The starting design is an 89-residue minibinder that lays its first helix along a mostly helical surface of the target, a DUF7704 domain-containing protein from Hypocreomycetidae. All structures and binding effects described here are computed, and none is measured in a lab.

Target sequence: MLLSPLPSSIPSSSGSVSASIMAQSTIPYCIFGVLEPTLQILGFAVASFTPHYLAHTQTPTTISHTLLPSEKIITYQLGNLFLLIAIFGLSIMNSASDPAVISTYLSALWWGDLGHIGVTAWGMGSQRLLNVREWTLINWTTMSFPIFFFTMRNLYFFGAF

Starting binder: SPDDQLEDDEPTAEILMLLAAIAVIAAMAKHFFNNNDDAQKELDEIGKEYVEVIKEAAELVKDKEFDEGIELAEDLLQELLDVVARAAQ

The two are predicted to dock like this:
């Protein structure tokens, strides 16, 4: 009820259309223009500065080992891709004026979320995937972030904000 | 040692998560309170302090002073939350 903050949650003229679009755009901007790119930069930072944490806690074993050179390379490349996607998101969400550009960008990420969830679930395997009480923080963030943003993209496409 | 690297990585990742939370809240606050000049000035000062906190946290992590790094980030987060609370009044 008090989330309806002002009585003139209202209508459009050419100036009001711009203001109304900016008011309606606040939620998408915060989600896709601030939260998502920052989490992607966090992913880059974790991969770059704490690679053993990122890699080893995906599927913990009883025997700890030094990351193989191939594991390091893949982890750093993953981090670089997080940074690249964050830069695209920041660039698009802060400079694009055409809603079609934003929608196209979010549609591409929609497919990315499905891919991310799918390959993560495949890599975890069915036993670990179903045993959520044993999920590490990395398992939780790796699965919940793409699920959350996939849900937010669907809400955006359906006009909920 | 692999165990030592993981042991150092975990608190380092915690500091990184705190720094990310500060960035998100500060950016959202600057956007949401864009017509509040006092809030904008305070948030700009938070931004300057954030840069120094990153540098100082990096040195603390290098010296394995992880508890101090966590406290440093938590203190800035609390200061930011206080700014947001005042701006919301």
């Amino acid at each position: 009820m008090l989330l309806s903050p002002l009585p003139s949650s209202i209508p459009s003229s050419s100036g009001s259309v711009s203001a109304s679009i900016m008011a309606q755009s606040t939620i998408p901007y915060c989600i896709f223009g601030v939260l998502e790119p920052t989490l992607q930069i966090l992913g880059f930072a974790v991969a770059s500065f704490t690679p053993h944490y990122l890699a080893h806690t995906q599927t913990p074993t009883t025997i700890s080992h030094t990351l193989l050179p191939s594991e390091k390379i893949i982890t750093y490349q993953l981090g670089n891709l997080f940074l690249l996607i964050a830069i695209f998101g920041l660039s698009i969400m802060n400079s694009a004026s055409d809603p079609a550009v934003i929608s196209t960008y979010l549609s591409a990420l929609w497919w990315g979320d499905l891919g991310h969830i799918g390959v993560t679930a495949w890599g975890m395997g069915s036993q670990r995937l179903l045993n959520v009480r044993e999920w590490t923080l990395i398992n939780w963030t790796t699965m919940s972030f793409p699920i959350f943003f996939f849900t937010m993209r669907n809400l955006y496409f359906f006009g909920a904000f | 040692s692999p165990d030592d690297q993981l042991e150092d990585d975990e608190p380092t990742a915690e500091i990184l998560m705190l720094l990310a939370a500060i960035a998100v809240i500060a950016a959202m606050a600057k956007h949401f309170f864009n017509n509040n000049d006092d809030a904008q000035k305070e948030l700009d000062e938070i931004g300057k302090e954030y840069v120094e906190v990153i540098k100082e946290a990096a040195e603390l992590v290098k010296d394995k002073e992880f508890d101090e790094g966590i406290e440093l980030a938590e203190d800035l987060l609390q200061e930011l939350l206080d700014v947001v609370a005042r701006a919301a009044q």

Near the start of that helix, binder Gln5, Leu6, Asp9, Glu10, Thr12 and Ala13 gather around target Thr50, His52 and Tyr53. In the middle, binder Leu16, Met17 and Ala20 cover a hydrophobic patch made of target Leu42, Ala45, Val46 and Leu137. Farther along, binder Val24, Met28 and His31 meet target Leu35, Thr38, Cys30 and Thr26. Each variant is built on and compared with the best design so far, the incumbent, and changes always refer to the binder.

The first variant is D9N+L16M. Asp9 hydrogen bonds to the backbone of target His52 and Tyr53, while Leu16 rests on target Ala45 and Val46. The bottom line is poorer predicted binding. The binder cannot be placed reliably, so the cost could come from the lost charge, the more flexible methionine, or both.

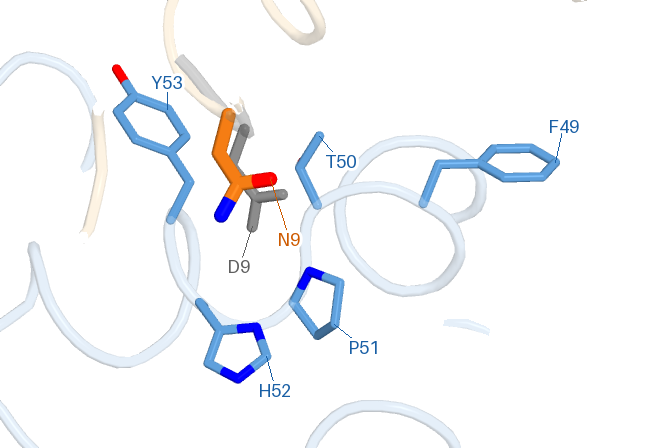
D9N overlaid on the incumbent's pose, with the old side chain gray, the new one orange, and target residues including His52 and Tyr53 blue. In every panel, a dashed line is a polar contact in that particular model; some don't hold up in repeat predictions, and the text doesn't count them.

A13N+V24T puts polar groups where Ala13 touches target Tyr53 and Val24 touches target Leu35 and Thr38. I'd flag it as probably indistinguishable from the incumbent in modelled binding. Asn13 adds a hydrogen bond to target Thr50, but Thr24 only grazes the surface, and a few other contacts go, including binder Asp9's bond to the target His52 backbone. Gains and losses may cancel, and the starting design stays.

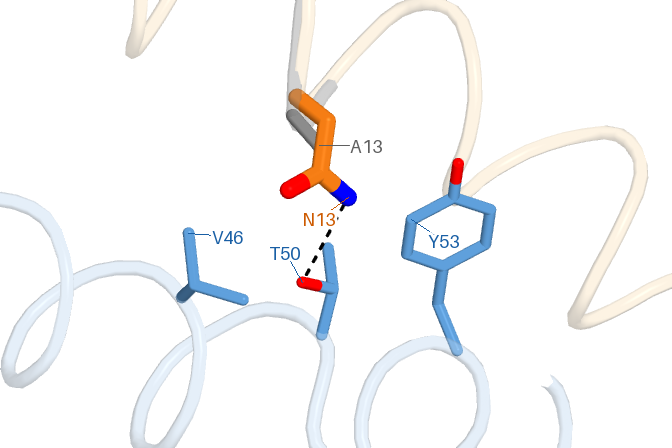
A13N beside target Val46, Thr50 and Tyr53.

D9P+E10D changes the backbone-binding Asp9 along with Glu10, which leans on target Tyr53. Predicted affinity sinks below the incumbent's, and no dependable pose emerges. Proline cannot make aspartate's hydrogen bonds and tends to disrupt helices, so it is a reasonable suspect, though its effect is not isolated.

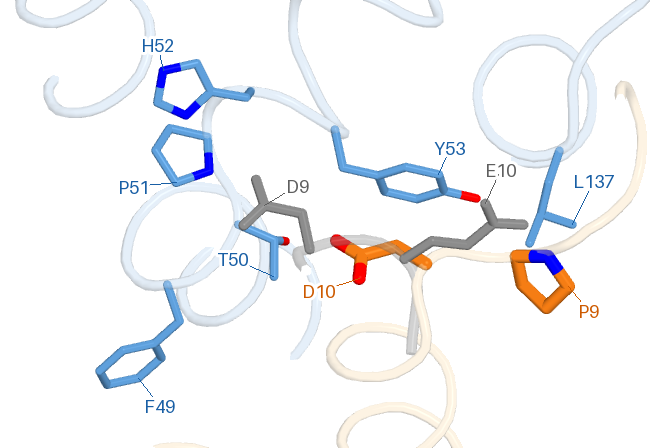
D9P+E10D overlaid on the incumbent's pose, near target Thr50, His52, Tyr53 and Leu137.

In A27I+H31N, the outgoing Ala27 just brushes target Val34 and His31 sits against target Thr26. The pair seems to hurt computed binding. Placement is uncertain, so crowding by isoleucine and loss of the histidine ring's contact are only guesses at the cause.

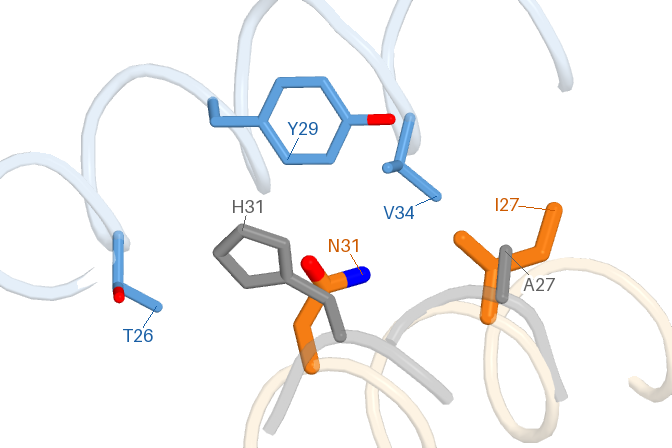
A27I+H31N with target Thr26, Tyr29 and Val34.

D9E adds a methylene to the acid that touches target Thr50 and Tyr53 and bonds to the backbone of target His52 and Tyr53. The upshot is greatly improved predicted binding, and this becomes the incumbent. Glu9 keeps those backbone bonds and adds one to the side chain of target His52. The extra reach probably lets the carboxylate engage backbone and ring together. At the far end of the helix, binder His31 also gains a hydrogen bond to the backbone of target Ala23.

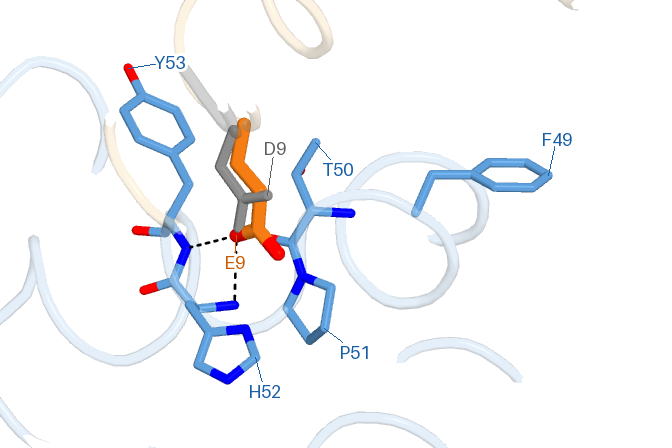
D9E with target Thr50, His52 and Tyr53.

L16G removes the side chain nestled among target Ala45, Val46 and Phe49. The prediction flags it as far looser than the incumbent, with no trustworthy pose. Glycine gives up hydrophobic burial and is a poor helix former, and both probably count.

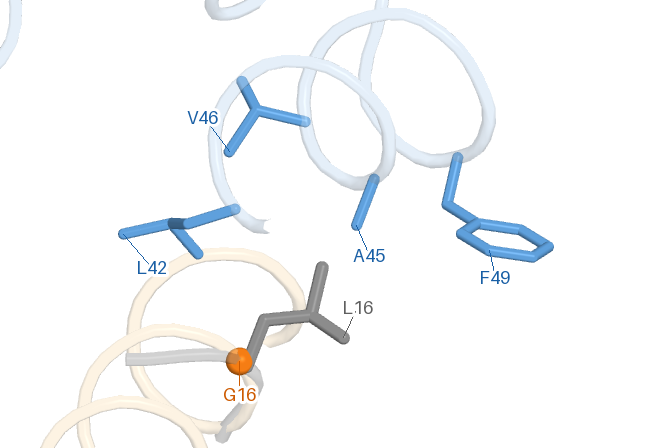
L16G facing target Leu42, Ala45, Val46 and Phe49.

V24A+A27G trims Val24, which lies on target Leu35 and Thr38, and Ala27, now against target Val34. Expected affinity rises above the incumbent's, so both changes carry forward. Ala24 still meets target Thr38, Gly27 hardly reaches target Val34, and binder Leu6 loses contact with target His52. Thinner contacts do not explain a gain, though smaller residues might let the helices settle together more comfortably.

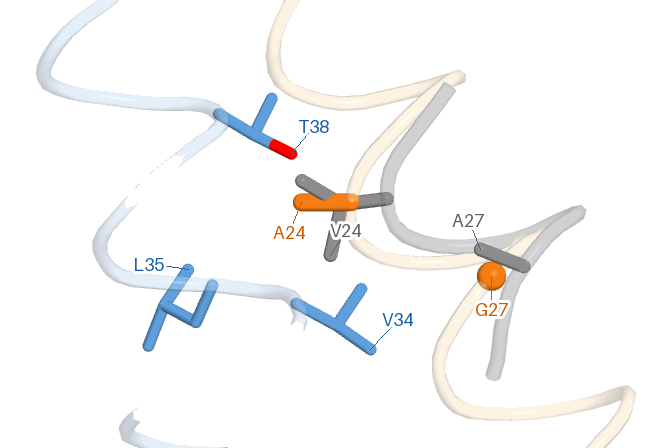
V24A+A27G opposite target Val34, Leu35 and Thr38.

E9N puts a short, neutral amide in place of the glutamate that holds the target's His52 ring and nearby backbone. This appears to hurt modelled binding badly. There is no reliable complex to inspect, but asparagine has neither the reach nor the charge that glutamate seems to use.

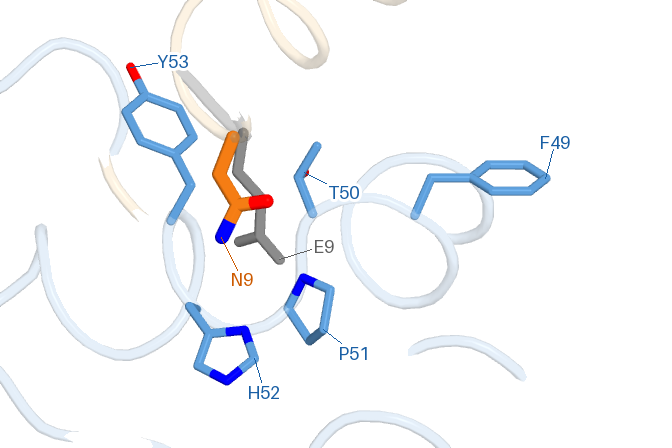
E9N overlaid on the incumbent's pose, by target Thr50, His52 and Tyr53.

E9Q swaps that same glutamate, bonded to target His52 and Tyr53, for an amide of equal length. Bottom line: much poorer predicted binding. Gln9 retains the backbone bonds and the packing against target Thr50 and His52, but loses the bond to the histidine side chain. Since the shape is nearly unchanged, this suggests that length alone is insufficient and the carboxylate itself matters.

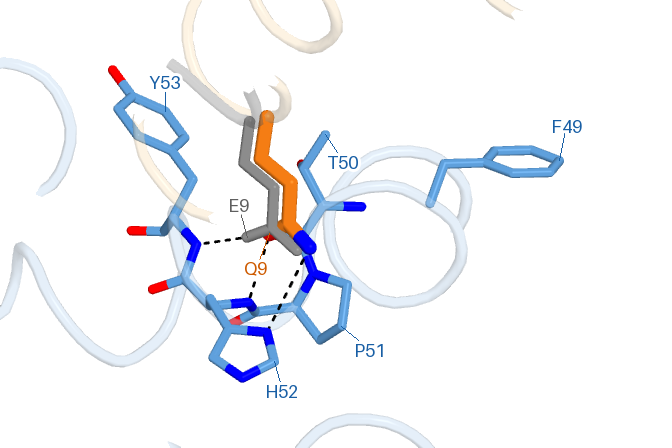
E9Q alongside target Thr50, His52 and Tyr53.

E10K+F32I alters both ends of the interface, where Glu10 contacts target Tyr53 and Phe32 contacts target Thr26. I'd mark it as probably tighter, going by the prediction, and it takes over as incumbent. Lys10 still lies against target Tyr53, while Ile32 meets target Cys30. Lysine may ease repulsion in a very acidic stretch of the binder, or isoleucine may fit its end better, but the two effects cannot be separated.

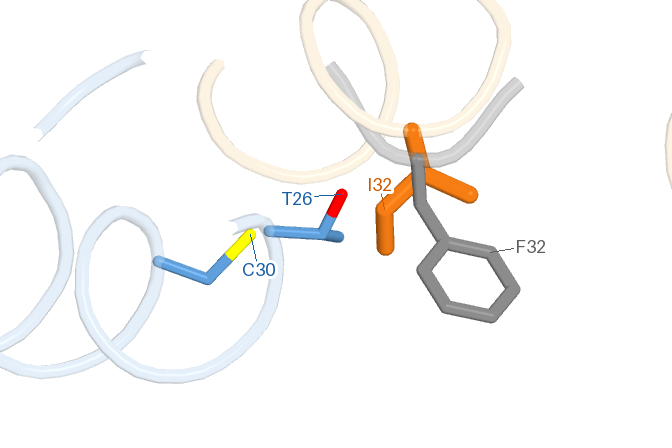
F32I with target Thr26 and Cys30.

A20V+I32Q enlarges Ala20, which sits on target Leu42, and replaces Ile32, on target Cys30, with a polar residue. Computed affinity falls far below the incumbent's. Val20 touches target Thr38, Leu39 and Leu42, Gln32 only skims target Thr26, and binder His31 picks up target Cys30. Valine's wider contacts may reflect crowding, and losing the hydrophobic residue at position 32 may also cost something.

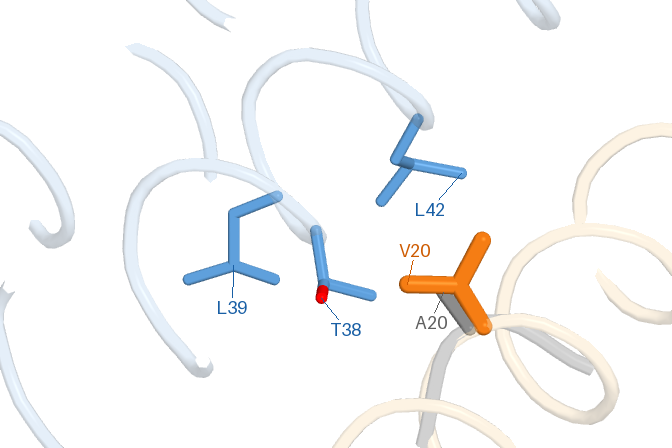
A20V among target Thr38, Leu39 and Leu42.

K10H+E14D changes Lys10, on target Tyr53, and Glu14, which has no consistent target contact. Together they seem to do serious harm to predicted binding. Without a settled pose, contacts offer no explanation. Both new residues favor helices less than those they replace, which could weaken the binding helix.

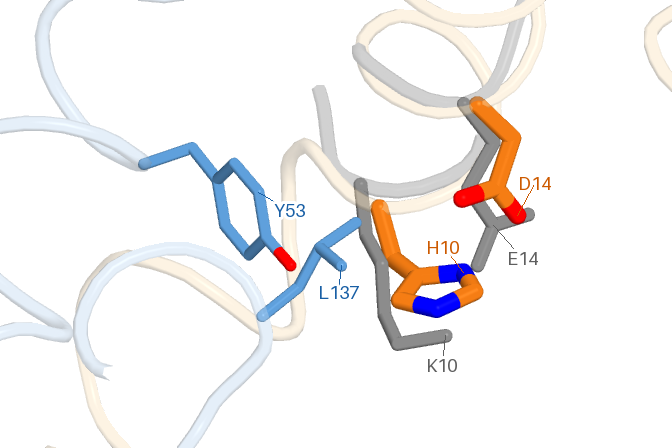
K10H+E14D overlaid on the incumbent's pose, near target Tyr53 and Leu137.

D3T+E9Y replaces Asp3, in glancing contact with target His65, and Glu9, bonded to target His52 and Tyr53. The net result is much poorer modelled binding, and the binder finds no convincing placement. A bulky, neutral tyrosine is unlikely to reproduce the carboxylate's bonds, although D3T may contribute too.

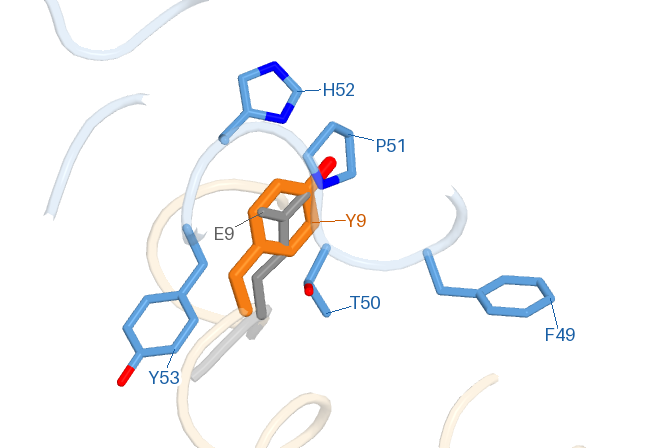
E9Y overlaid on the incumbent's pose, with target Thr50, His52 and Tyr53.

L6H exchanges the leucine lying across target His52 and Tyr53 for a polar ring. It gets flagged as probably looser than the incumbent in the prediction. His6 touches target His52 and His56 but leaves the tyrosine, and binder Gln5 loses its hydrogen bond to target His52. Leucine likely covers the two rings better and helps keep its neighbor positioned.

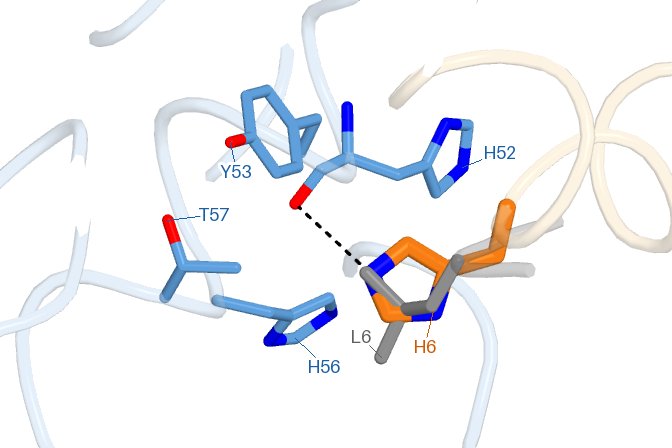
L6H with target His52, Tyr53, His56 and Thr57.

E9Q+M28I changes Glu9, at target His52 and Tyr53, together with Met28, which covers target Cys30 and Val34. Expected affinity drops far beneath the incumbent's. Ile28 keeps the same partners, but Gln9 again lacks the bond to the target His52 side chain, and binder His31 loses its hold on target Ala23. E9Q alone carries a large predicted penalty, so this says little about isoleucine.

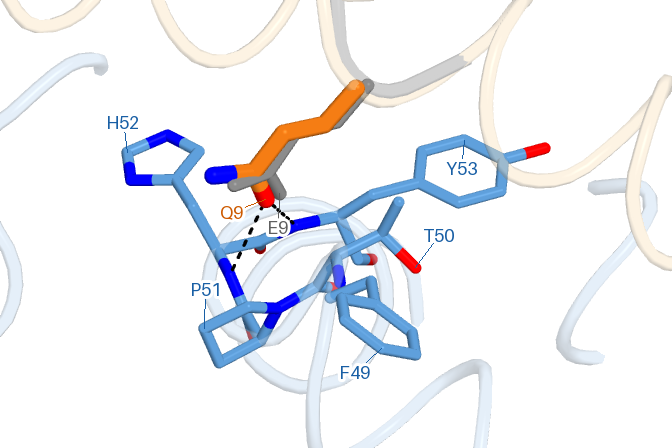
E9Q near target Thr50, His52 and Tyr53.

A13L extends the alanine resting on target Thr50 and Tyr53. It seems not to matter for computed binding, and the incumbent stays. Leu13 keeps target Tyr53 and reaches target Val46 and Leu137 while giving up target Thr50, which may be an even trade.

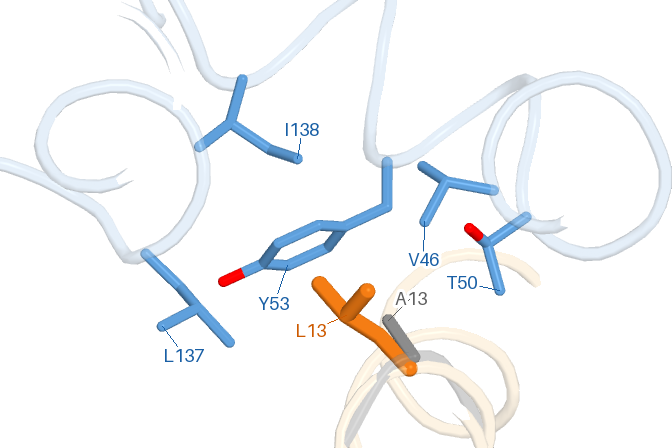
A13L with target Val46, Thr50, Tyr53 and Leu137.

The best design overall is D9E+E10K+V24A+A27G+F32I, which has a confidently modelled interface and is predicted to bind far better than the start.

Its sequence: SPDDQLEDEKPTAEILMLLAAIAAIAGMAKHIFNNNDDAQKELDEIGKEYVEVIKEAAELVKDKEFDEGIELAEDLLQELLDVVARAAQ

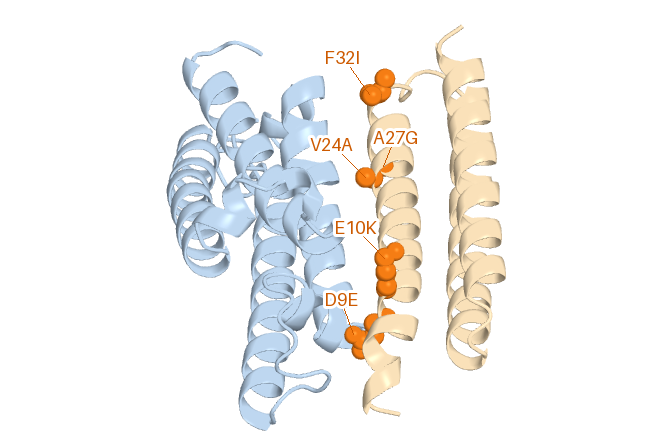
The whole final complex, with the target pale blue, the binder pale orange, and side chains that differ from the start as orange spheres.

What the predictions favor most clearly is glutamate at binder position 9, long enough and suitably charged to engage the target's His52 side chain as well as the backbone of His52 and Tyr53. Aspartate, asparagine and glutamine all do much worse. Hydrophobic support comes from binder Leu6 over those same rings and binder Leu16 on target Ala45, Val46 and Phe49. The best design also keeps binder Met17 on target Leu42 and Leu137, binder Met28 on target Cys30 and Val34, and binder His31 bonded to target Ala23, though their individual worth is untested.

Opposite the target helix from Val34 to Leu42, the predictions lean toward small binder residues, namely Ala20, Ala24 and Gly27. They also favor Lys10 with Ile32, but all of these preferences rest on paired changes. Position 13 accepts a larger side chain without evident benefit. Avoid neutralizing or shortening Glu9, stripping Leu16 to glycine, or putting histidine at position 6. Be wary, too, of branched residues at 20 and 27, a polar residue at 32, and weaker helix formers at 10 and 14.